Student: The target is an FeS cluster biogenesis domain-containing protein from Nitrososphaera sp., with this sequence: MVRITVSPDAARYLIRKMKRPNVIVYRDIFRAKRGSVFILRVRAADGREPGGQFEASDHAGVTVWVESEFLRRLAPGEGISIGLDRGLIKSLKVEMASERISALA

The binder is a nanobody, numbered sequentially along its chain, and it starts as: QVQLVESGGGLVQPGGSLRLSCAASGFTLSDDRINWYRQVPGQGLEWVTSIKADGTKAYADSVKGRFTVSRDNPKSTVSLQMNSLKPEDTGVYYCMALRSRRGIVMHWGQGTQVTVSS

Co-folded model of the target and the binder:
């Protein structure tokens, strides 16, 4: 089971901006001659659902859609956290989240 | 240019051993979590094992006790020792480096073929 969290700041930001806040977490794939590189990205979408294979879950009043292929590639105990980057322009960010190992043993 | 390269695959008899290597070029692995996966033709990827930056290891039940993962951070390599190999271990083995410091970036190698057959 993958743990997903949305920080209070991110949830507040999305709810203020949107009627039906969706967050889409997807792989941005770069071609490489010797394998491939994926960057995990996050964007907001008001009420729109992504195409393709995504799994939805509700967190803190926000619907989080995560690409199924990314979820299948996580090791047990790995998860993600959706946060707010407070640079010059506020933007969403996605980071890895760790479960406490003793709770999963 | 950055890349992640697996090596050490080959043909081995049941009960035999192989040692796979995963080496980074153009970047270092010291902060990365490394996952090993395998793919049998016609099936999806199966997670095999993980090793975190701090050395914490995890294994799929199907390989526990037979496989050992280790890392050598100064050399930017990870190794997978596979013992007591079975025909069902046959597949293409991929390593994946997961960098989570400054976003989430995944590097995937091209894979190395492991064939367990008499």
């Amino acid at each position: 089971m993958v743990r997903i969290t949305v920080s209070p700041d991110a949830a507040r930001y999305l709810i203020r901006k949107m009627k039906r806040p969706n967050v889409i977490v997807y792989r941005d794939i770069f071609r490489a001659k010797r394998g491939s590189v994926f960057i995990l990205r996050v964007r907001a979408a008001d009420g729109r659902e992504p195409g393709g294979q995504f799994e939805a879950s509700d967190h803190a009043g926000v619907t989080v859609w995560v690409e199924s292929e990314f979820l299948r590639r996580l090791a047990p105990g790995e998860g993600i956290s959706i946060g707010l980057d407070r640079g010059l322009i506020k933007s969403l960010k996605v980071e890895m989240a760790s479960e406490r190992i003793s709770a999963l043993a | 240019q950055v890349q992640l390269v697996e090596s050490g695959g080959g043909l081995v008899q049941p009960g035999g051993s192989l040692r796979l290597s995963c080496a980074a070029s153009g970047f270092t692995l010291s902060d990365d979590r490394i996952n090993w996966y395998r793919q049998v033709p016609g099936q999806g990827l199966e997670w095999v094992t993980s090793i975190k930056a701090d050395g914490t290891k995890a294994y799929a039940d199907s390989v526990k006790g037979r496989f050992t993962v280790s890392r050598d951070n100064p050399k930017s390599t990870v190794s997978l020792q596979m013992n007591s190999l079975k025909p069902e271990d046959t597949g293409v083995y991929y390593c994946m480096a997961l960098r989570s410091r400054r976003g989430i970036v995944m590097h995937w190698g091209q894979g190395t073929q492991v064939t367990v057959s008499s």

What is the site like?

Tutor: It is mostly beta strand, including the target's Ser36 to Arg41 and Val94 to Ser98, with helical Phe70 and Arg73 and some loops. Nonpolar residues such as Phe38, Leu40 and Met96 share it with charged ones such as Glu78. The starting nanobody has no reliable placement on the target. All structures and binding effects here are predictions, not measurements, and may be mistaken.

Student: Each step mutates the best design so far, the parent sequence. What comes of serine in place of Lys52 in CDR2, with histidine in place of Met106 in CDR3?

Tutor: The pair is expected to reduce affinity. It removes a positive charge and trades a flexible, nonpolar side chain for a polar ring. Neither design settles convincingly on the target, so contacts cannot explain the result.

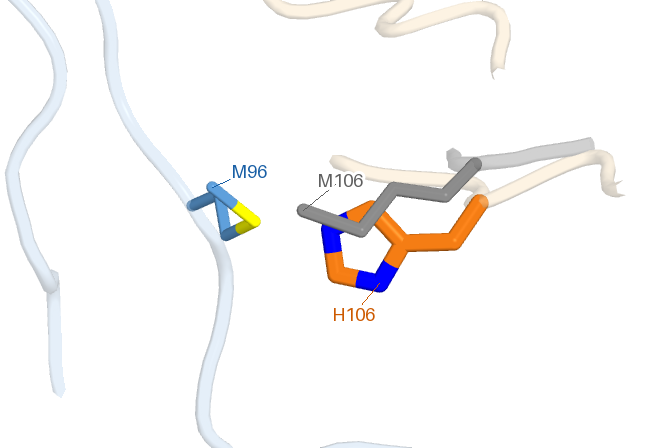
Histidine (orange) in place of Met106 (gray) is shown with the target's Met96 (blue), the old binder overlaid on the new pose. Throughout, dashed lines are the polar contacts of just the one model drawn; the description keeps to bonds found in a majority of the models.

Student: What about tryptophan in place of Met106, alone?

Tutor: That is also expected to reduce affinity. Both replacements put a rigid ring where methionine can bend, so shape may matter here, though there is no dependable pose to check that against.

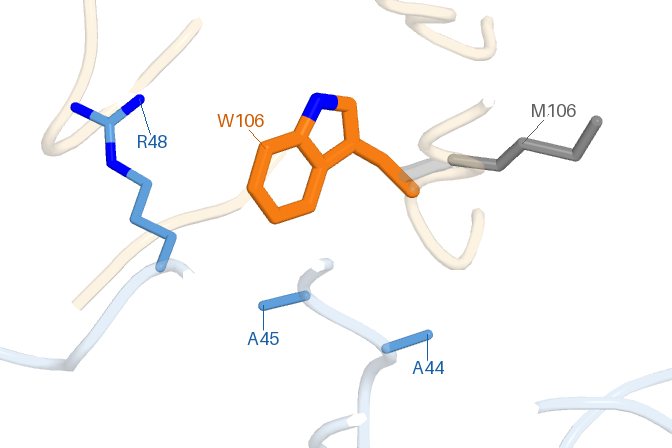
Tryptophan in place of Met106 appears with the target's Ala44, Ala45 and Arg48, the old binder overlaid on the new pose.

Student: And lysine in place of Ser100, in CDR3?

Tutor: Reduced affinity is expected. A small, neutral side chain becomes long and positive in a loop already rich in arginine. The added charge may be unwelcome, but the binder's placement remains uncertain.

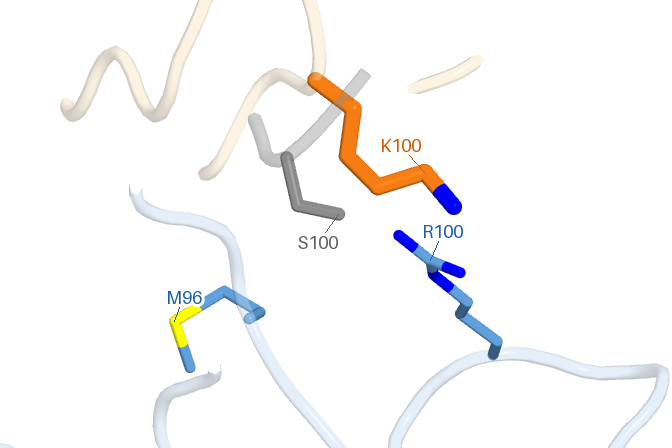
Lysine in place of Ser100 is shown with the target's Met96 and Arg100.

Student: How does CDR3 take valine in place of Ile104 and glutamine in place of Val105?

Tutor: Together they are expected to reduce affinity. The first trims a carbon, while the second gives up a branched, nonpolar residue that favors an extended backbone. There are no trustworthy contacts to separate their effects.

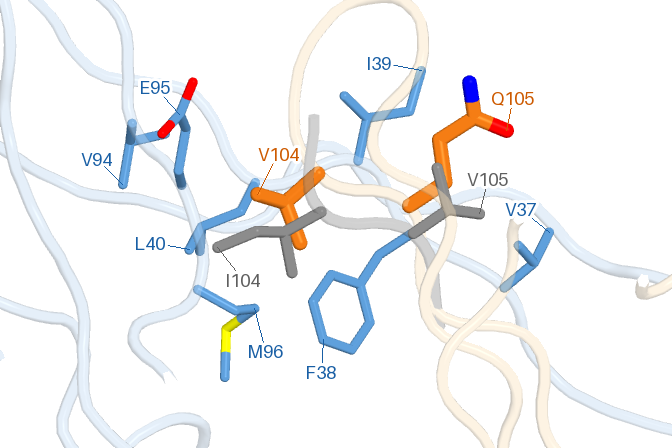
Valine in place of Ile104 and glutamine in place of Val105 appear with the target's Val37 to Leu40 and Val94 to Met96.

Student: Suppose valine in place of Ile104 comes with valine in place of Ile34, in CDR1?

Tutor: Affinity is expected to stay about the same. Both mutations are conservative, keeping a nonpolar side chain that branches next to the backbone. The pose is still unresolved, and the starting design remains the parent sequence.

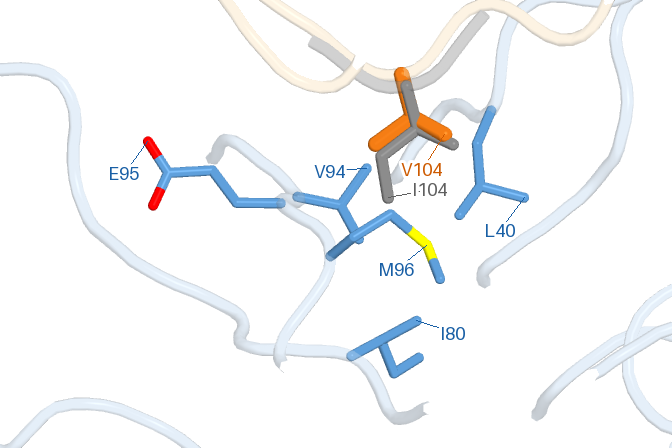
Valine in place of Ile104 is shown with the target's Leu40, Ile80 and Val94 to Met96.

Student: What follows from valine in place of Asn35 in CDR1 and arginine in place of Leu98 in CDR3?

Tutor: This step is expected to reduce affinity. One position loses a side chain that can hydrogen bond, and the other exchanges a hydrophobic group for a charge. Either could be responsible, and no reliable interface is available to decide.

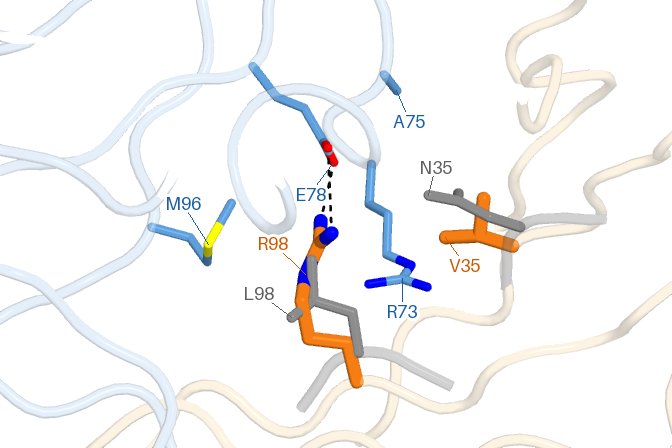
Arginine in place of Leu98 and valine in place of Asn35 appear with the target's Arg73, Ala75, Glu78 and Met96.

Student: What does methionine in place of Ile104 do?

Tutor: It is expected to reduce affinity, again without a clear pose. Methionine is nonpolar too, but longer and unbranched. Since valine seems tolerated in one pairing, this position may prefer a compact, branched shape.

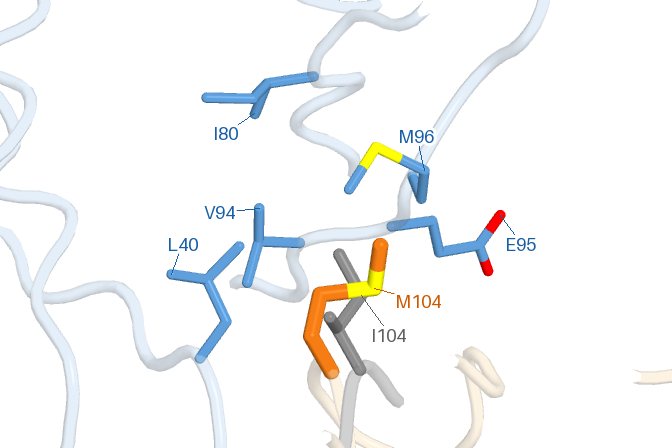
Methionine in place of Ile104 is shown with the target's Leu40, Ile80 and Val94 to Met96.

Student: And threonine in place of Gly103 with proline in place of Val105, both in CDR3?

Tutor: The expectation is reduced affinity. Both restrict the backbone, and proline also removes a backbone hydrogen bond donor. The loop might lose a useful conformation, although the structures are too uncertain to show it.

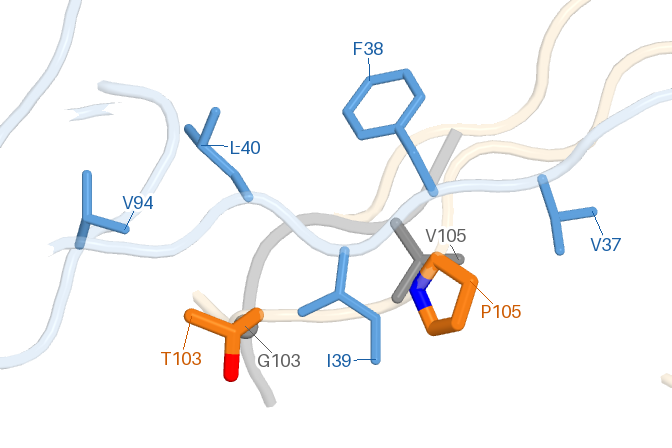
Proline in place of Val105 and threonine in place of Gly103 appear with the target's Val37 to Leu40 and Val94.

Student: How does arginine in place of Ser100 fare?

Tutor: Like lysine, it is expected to reduce affinity, so the parent sequence is still the starting one. No contacts can be trusted, but the two results suggest that a long, positive side chain is a poor fit here.

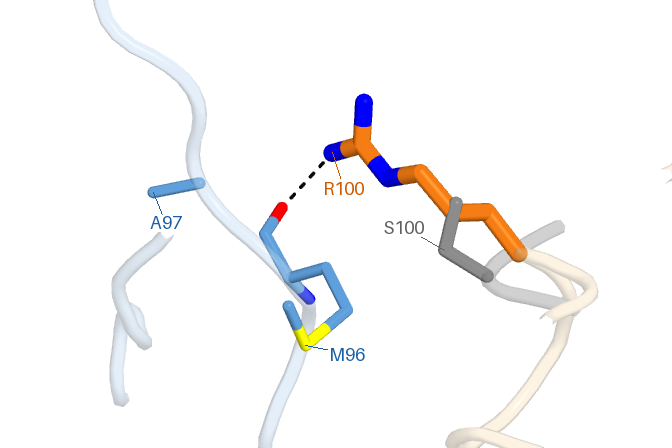
Arginine in place of Ser100 is shown with the target's Met96 and Ala97.

Student: What about tyrosine in place of Gly103, together with valine in place of Ile104?

Tutor: This pair is expected to enhance affinity, and both mutations enter the parent sequence. The previously unplaced binder now has a well-defined pose. Its Tyr103 rests against the target's Ile39. Its Val104 forms a backbone-to-backbone hydrogen bond with the target's Leu40 and nestles against Leu40, Glu95 and Met96.

That is how neighboring beta strands pair, a geometry valine suits, while tyrosine offers a broad surface that glycine lacks. Val104 brings no predicted gain in its other pairings, which hints at a role for Tyr103, but tyrosine is not tried alone, so the credit stays with the pair.

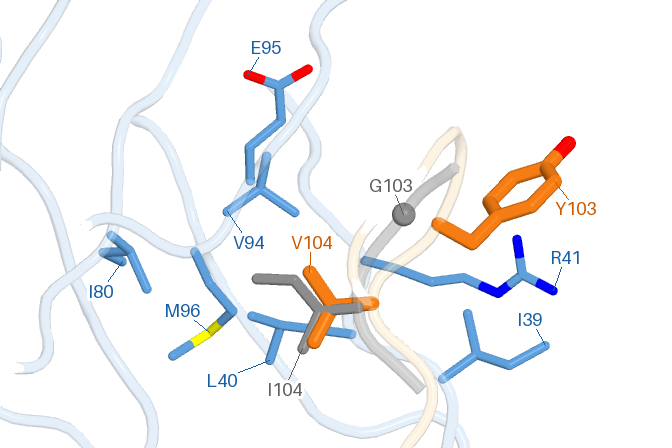
Valine in place of Ile104 and tyrosine in place of Gly103 appear with the target's Ile39 to Arg41, Ile80 and Val94 to Met96.

Student: From that parent sequence, what comes of tyrosine in place of Arg33 in CDR1 and glutamine in place of Met106?

Tutor: They are expected to reduce affinity sharply. In the parent sequence, Arg33 forms a salt bridge with the target's Glu78, while Met106 pairs its backbone with the target's Phe38 and lies against Phe38 and Phe70. The variant loses its defined pose. Glutamine's polar amide plausibly suits those aromatic rings less well than methionine, but the CDR1 mutation may contribute too.

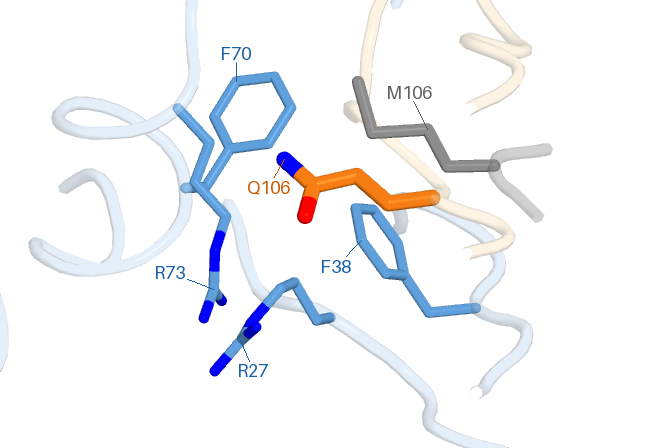
Glutamine in place of Met106 is shown with the target's Arg27, Phe38, Phe70 and Arg73, the variant overlaid on the earlier pose.

Student: And serine in place of Val104?

Tutor: A large reduction in affinity is expected. Valine's contacts with the target's Leu40, Glu95 and Met96 give way to an uncertain placement. Serine could in principle make the same backbone hydrogen bond, so the likely loss is valine's nonpolar bulk and its preference for a strand.

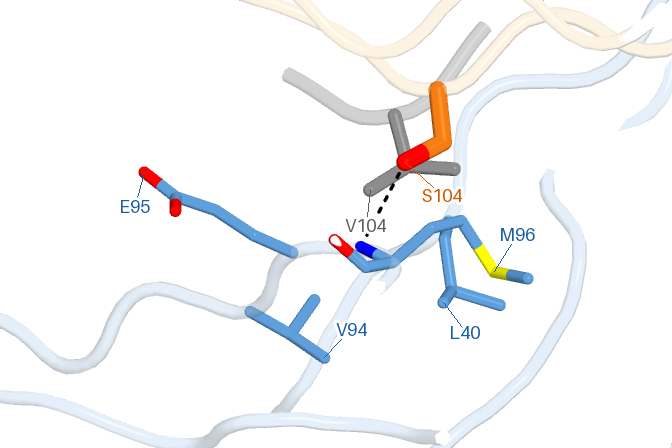
Serine in place of Val104 appears with the target's Leu40 and Val94 to Met96.

Student: What happens with proline in place of Arg33 and arginine in place of Leu98?

Tutor: The combination is expected to reduce affinity greatly. It removes the salt bridge to the target's Glu78 and the leucine resting on the target's Met96, and no convincing pose remains. Both steps containing Arg98 fare poorly, suggesting that a charge is a poor substitute for that nonpolar contact. Neither isolates it, however, and proline could distort CDR1.

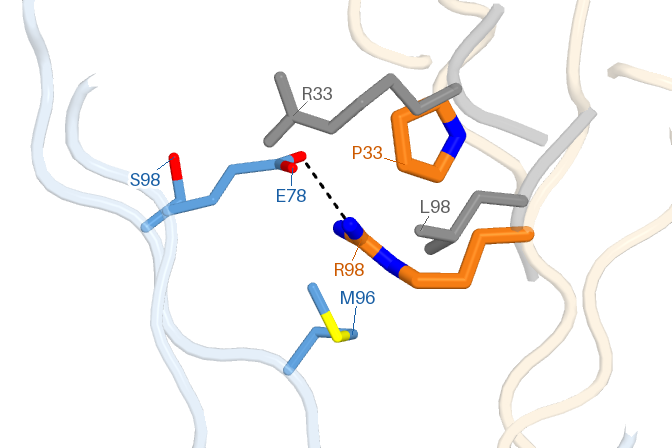
Arginine in place of Leu98 and proline in place of Arg33 are shown with the target's Glu78, Met96 and Ser98.

Student: How about tyrosine in place of Val104?

Tutor: It is expected to reduce affinity steeply, and the pose becomes unreliable. The space valine occupies among the target's Leu40, Glu95 and Met96 probably cannot take a large ring. Taken with serine and methionine, this points to a need for modest size, branching and nonpolar character together.

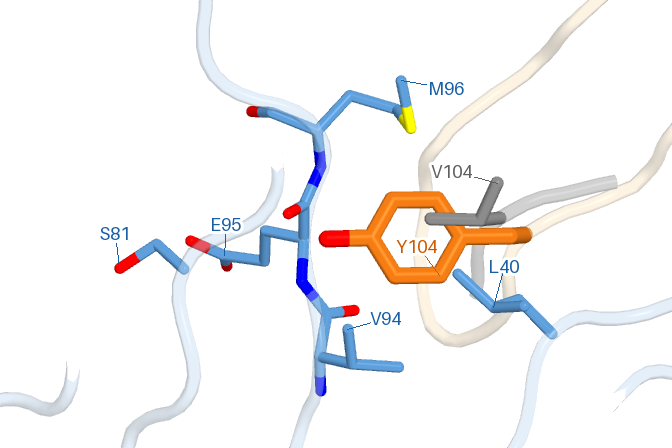
Tyrosine in place of Val104 appears with the target's Leu40, Ser81 and Val94 to Met96, the variant overlaid on the earlier pose.

Student: What do asparagine in place of Arg33 and asparagine in place of Ser100 do?

Tutor: They are expected to enhance affinity, and both are carried forward. Asn33 gives up the salt bridge with the target's Glu78 and finds no lasting partner. Asn100 does what serine does, touching the target's Met96 and hydrogen bonding to its backbone. Elsewhere, the binder's Gln1 comes against the target's Lys33.

These contacts do not readily explain the gain, and neither mutation can claim it alone. They do suggest that the salt bridge is dispensable, so its loss is unlikely to be the whole story in the other steps that replace Arg33.

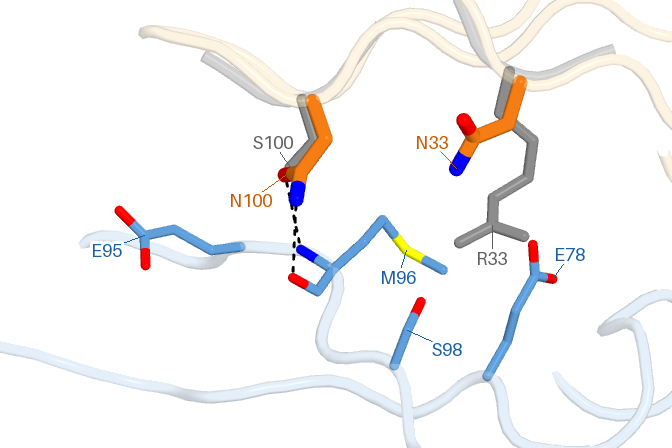
Asparagine in place of both Ser100 and Arg33 is shown with the target's Glu78, Glu95, Met96 and Ser98.

Student: And leucine in place of Ser50 in CDR2, with tyrosine in place of Val104?

Tutor: Greatly reduced affinity is expected. In the parent sequence, Ser50 only grazes the target's Ala75, whereas Val104 pairs with the target's Leu40 and sits against both strands. The variant cannot be placed reliably. Tyr104 alone has a similar effect in the previous parent sequence, so it probably suffices here, and we learn little about Leu50.

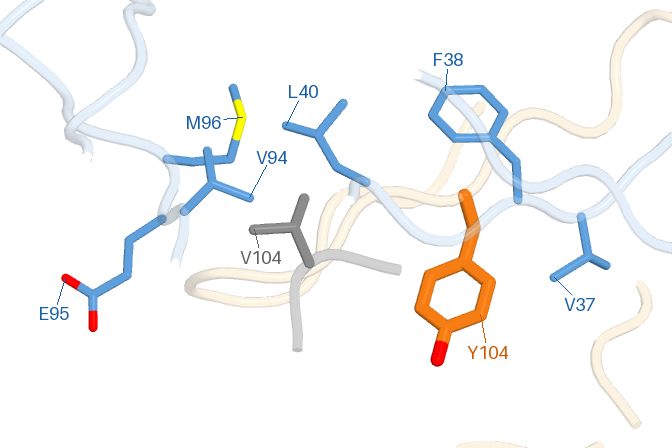
Tyrosine in place of Val104 appears with the target's Val37, Phe38, Leu40 and Val94 to Met96, the variant overlaid on the earlier pose.

Student: What about serine in place of Thr56, in CDR2?

Tutor: That is expected to leave affinity essentially unchanged, and it is not kept. Threonine has no consistent contact, and serine merely brushes the target's Ile101. The binder's Val5 gains a contact with the target's Arg34, while its Gln1 loses the one with the target's Lys33. A methyl group at this fringe of the interface seems to matter little.

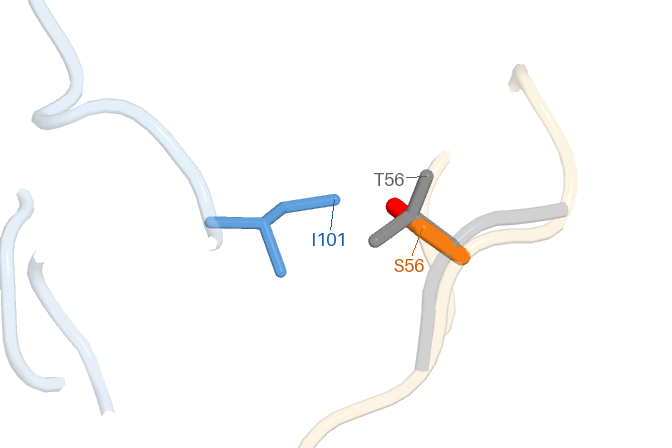
Serine in place of Thr56 is shown with the target's Ile101.

Student: How does tryptophan in place of Leu98 fare?

Tutor: It is expected to enhance affinity and joins the parent sequence. Leucine touches only the target's Met96. Tryptophan keeps that contact, spreads across the target's Glu78, Ala97 and Ser98, and hydrogen bonds to Glu78. Its indole offers a broad nonpolar face and an NH donor, which plausibly suits a patch where methionine lies near a carboxylate.

Other contacts shift as well. The binder's Lys52 gains a hydrogen bond to the backbone of the target's Glu99, and its Asn100 now leans on the target's Glu95 instead of Met96. The binder's Val5 meets the target's Arg34 as its Gln110 leaves that residue.

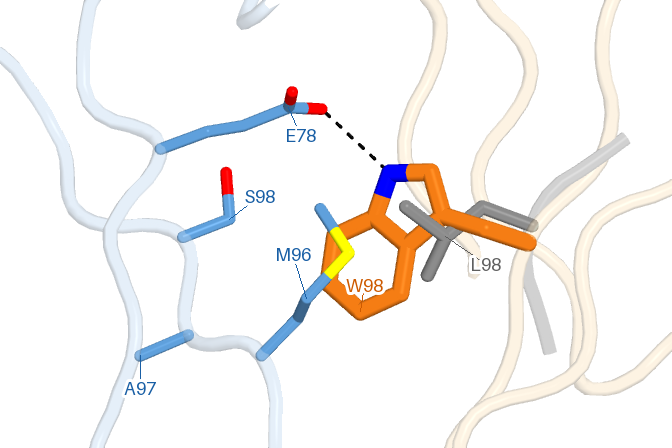
Tryptophan in place of Leu98 appears with the target's Glu78, Met96, Ala97 and Ser98.

Student: Which design comes out best overall?

Tutor: The one carrying Asn33, Trp98, Asn100, Tyr103 and Val104: QVQLVESGGGLVQPGGSLRLSCAASGFTLSDDNINWYRQVPGQGLEWVTSIKADGTKAYADSVKGRFTVSRDNPKSTVSLQMNSLKPEDTGVYYCMAWRNRRYVVMHWGQGTQVTVSS

Together, these mutations are expected to enhance affinity greatly over the start, and the interface is modelled with confidence.

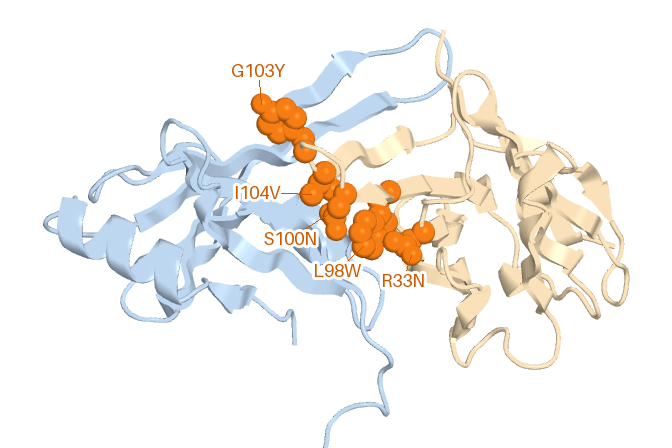
The whole final complex shows the target in pale blue and the binder in pale orange, with side chains that differ from the start as orange spheres.

Student: So what does this target want from a binder?

Tutor: The predictions favor a CDR3 that runs alongside the target's strand. The binder's Val104, Met106 and framework Trp108 pair backbones with the target's Leu40, Phe38 and Ser36, respectively. Position 104 appears to want a compact, branched, nonpolar side chain, and position 106 a flexible, nonpolar one against the target's Phe38, Leu40 and Phe70. Tyr103, favored together with Val104, covers the target's Ile39.

Near the target's Glu78 and Met96, the predictions favor tryptophan at binder position 98, the only gain traced to a single mutation. At binder position 100, they favor a small, neutral, polar residue that can hydrogen bond to the backbone of that same methionine. Around this core, the binder's Asn35 hydrogen bonds to the target's Glu78, its Tyr37 and Leu45 meet the target's Arg73, and its Trp47 covers the target's Ala75 and Pro76, though none of these is tested alone.

The predictions argue against serine, methionine or tyrosine at binder position 104, lysine or arginine at 100, and tryptophan at 106. With less certainty, because these mutations come only in pairs, they also discourage arginine at 98, glutamine or proline at 105, and histidine or glutamine at 106.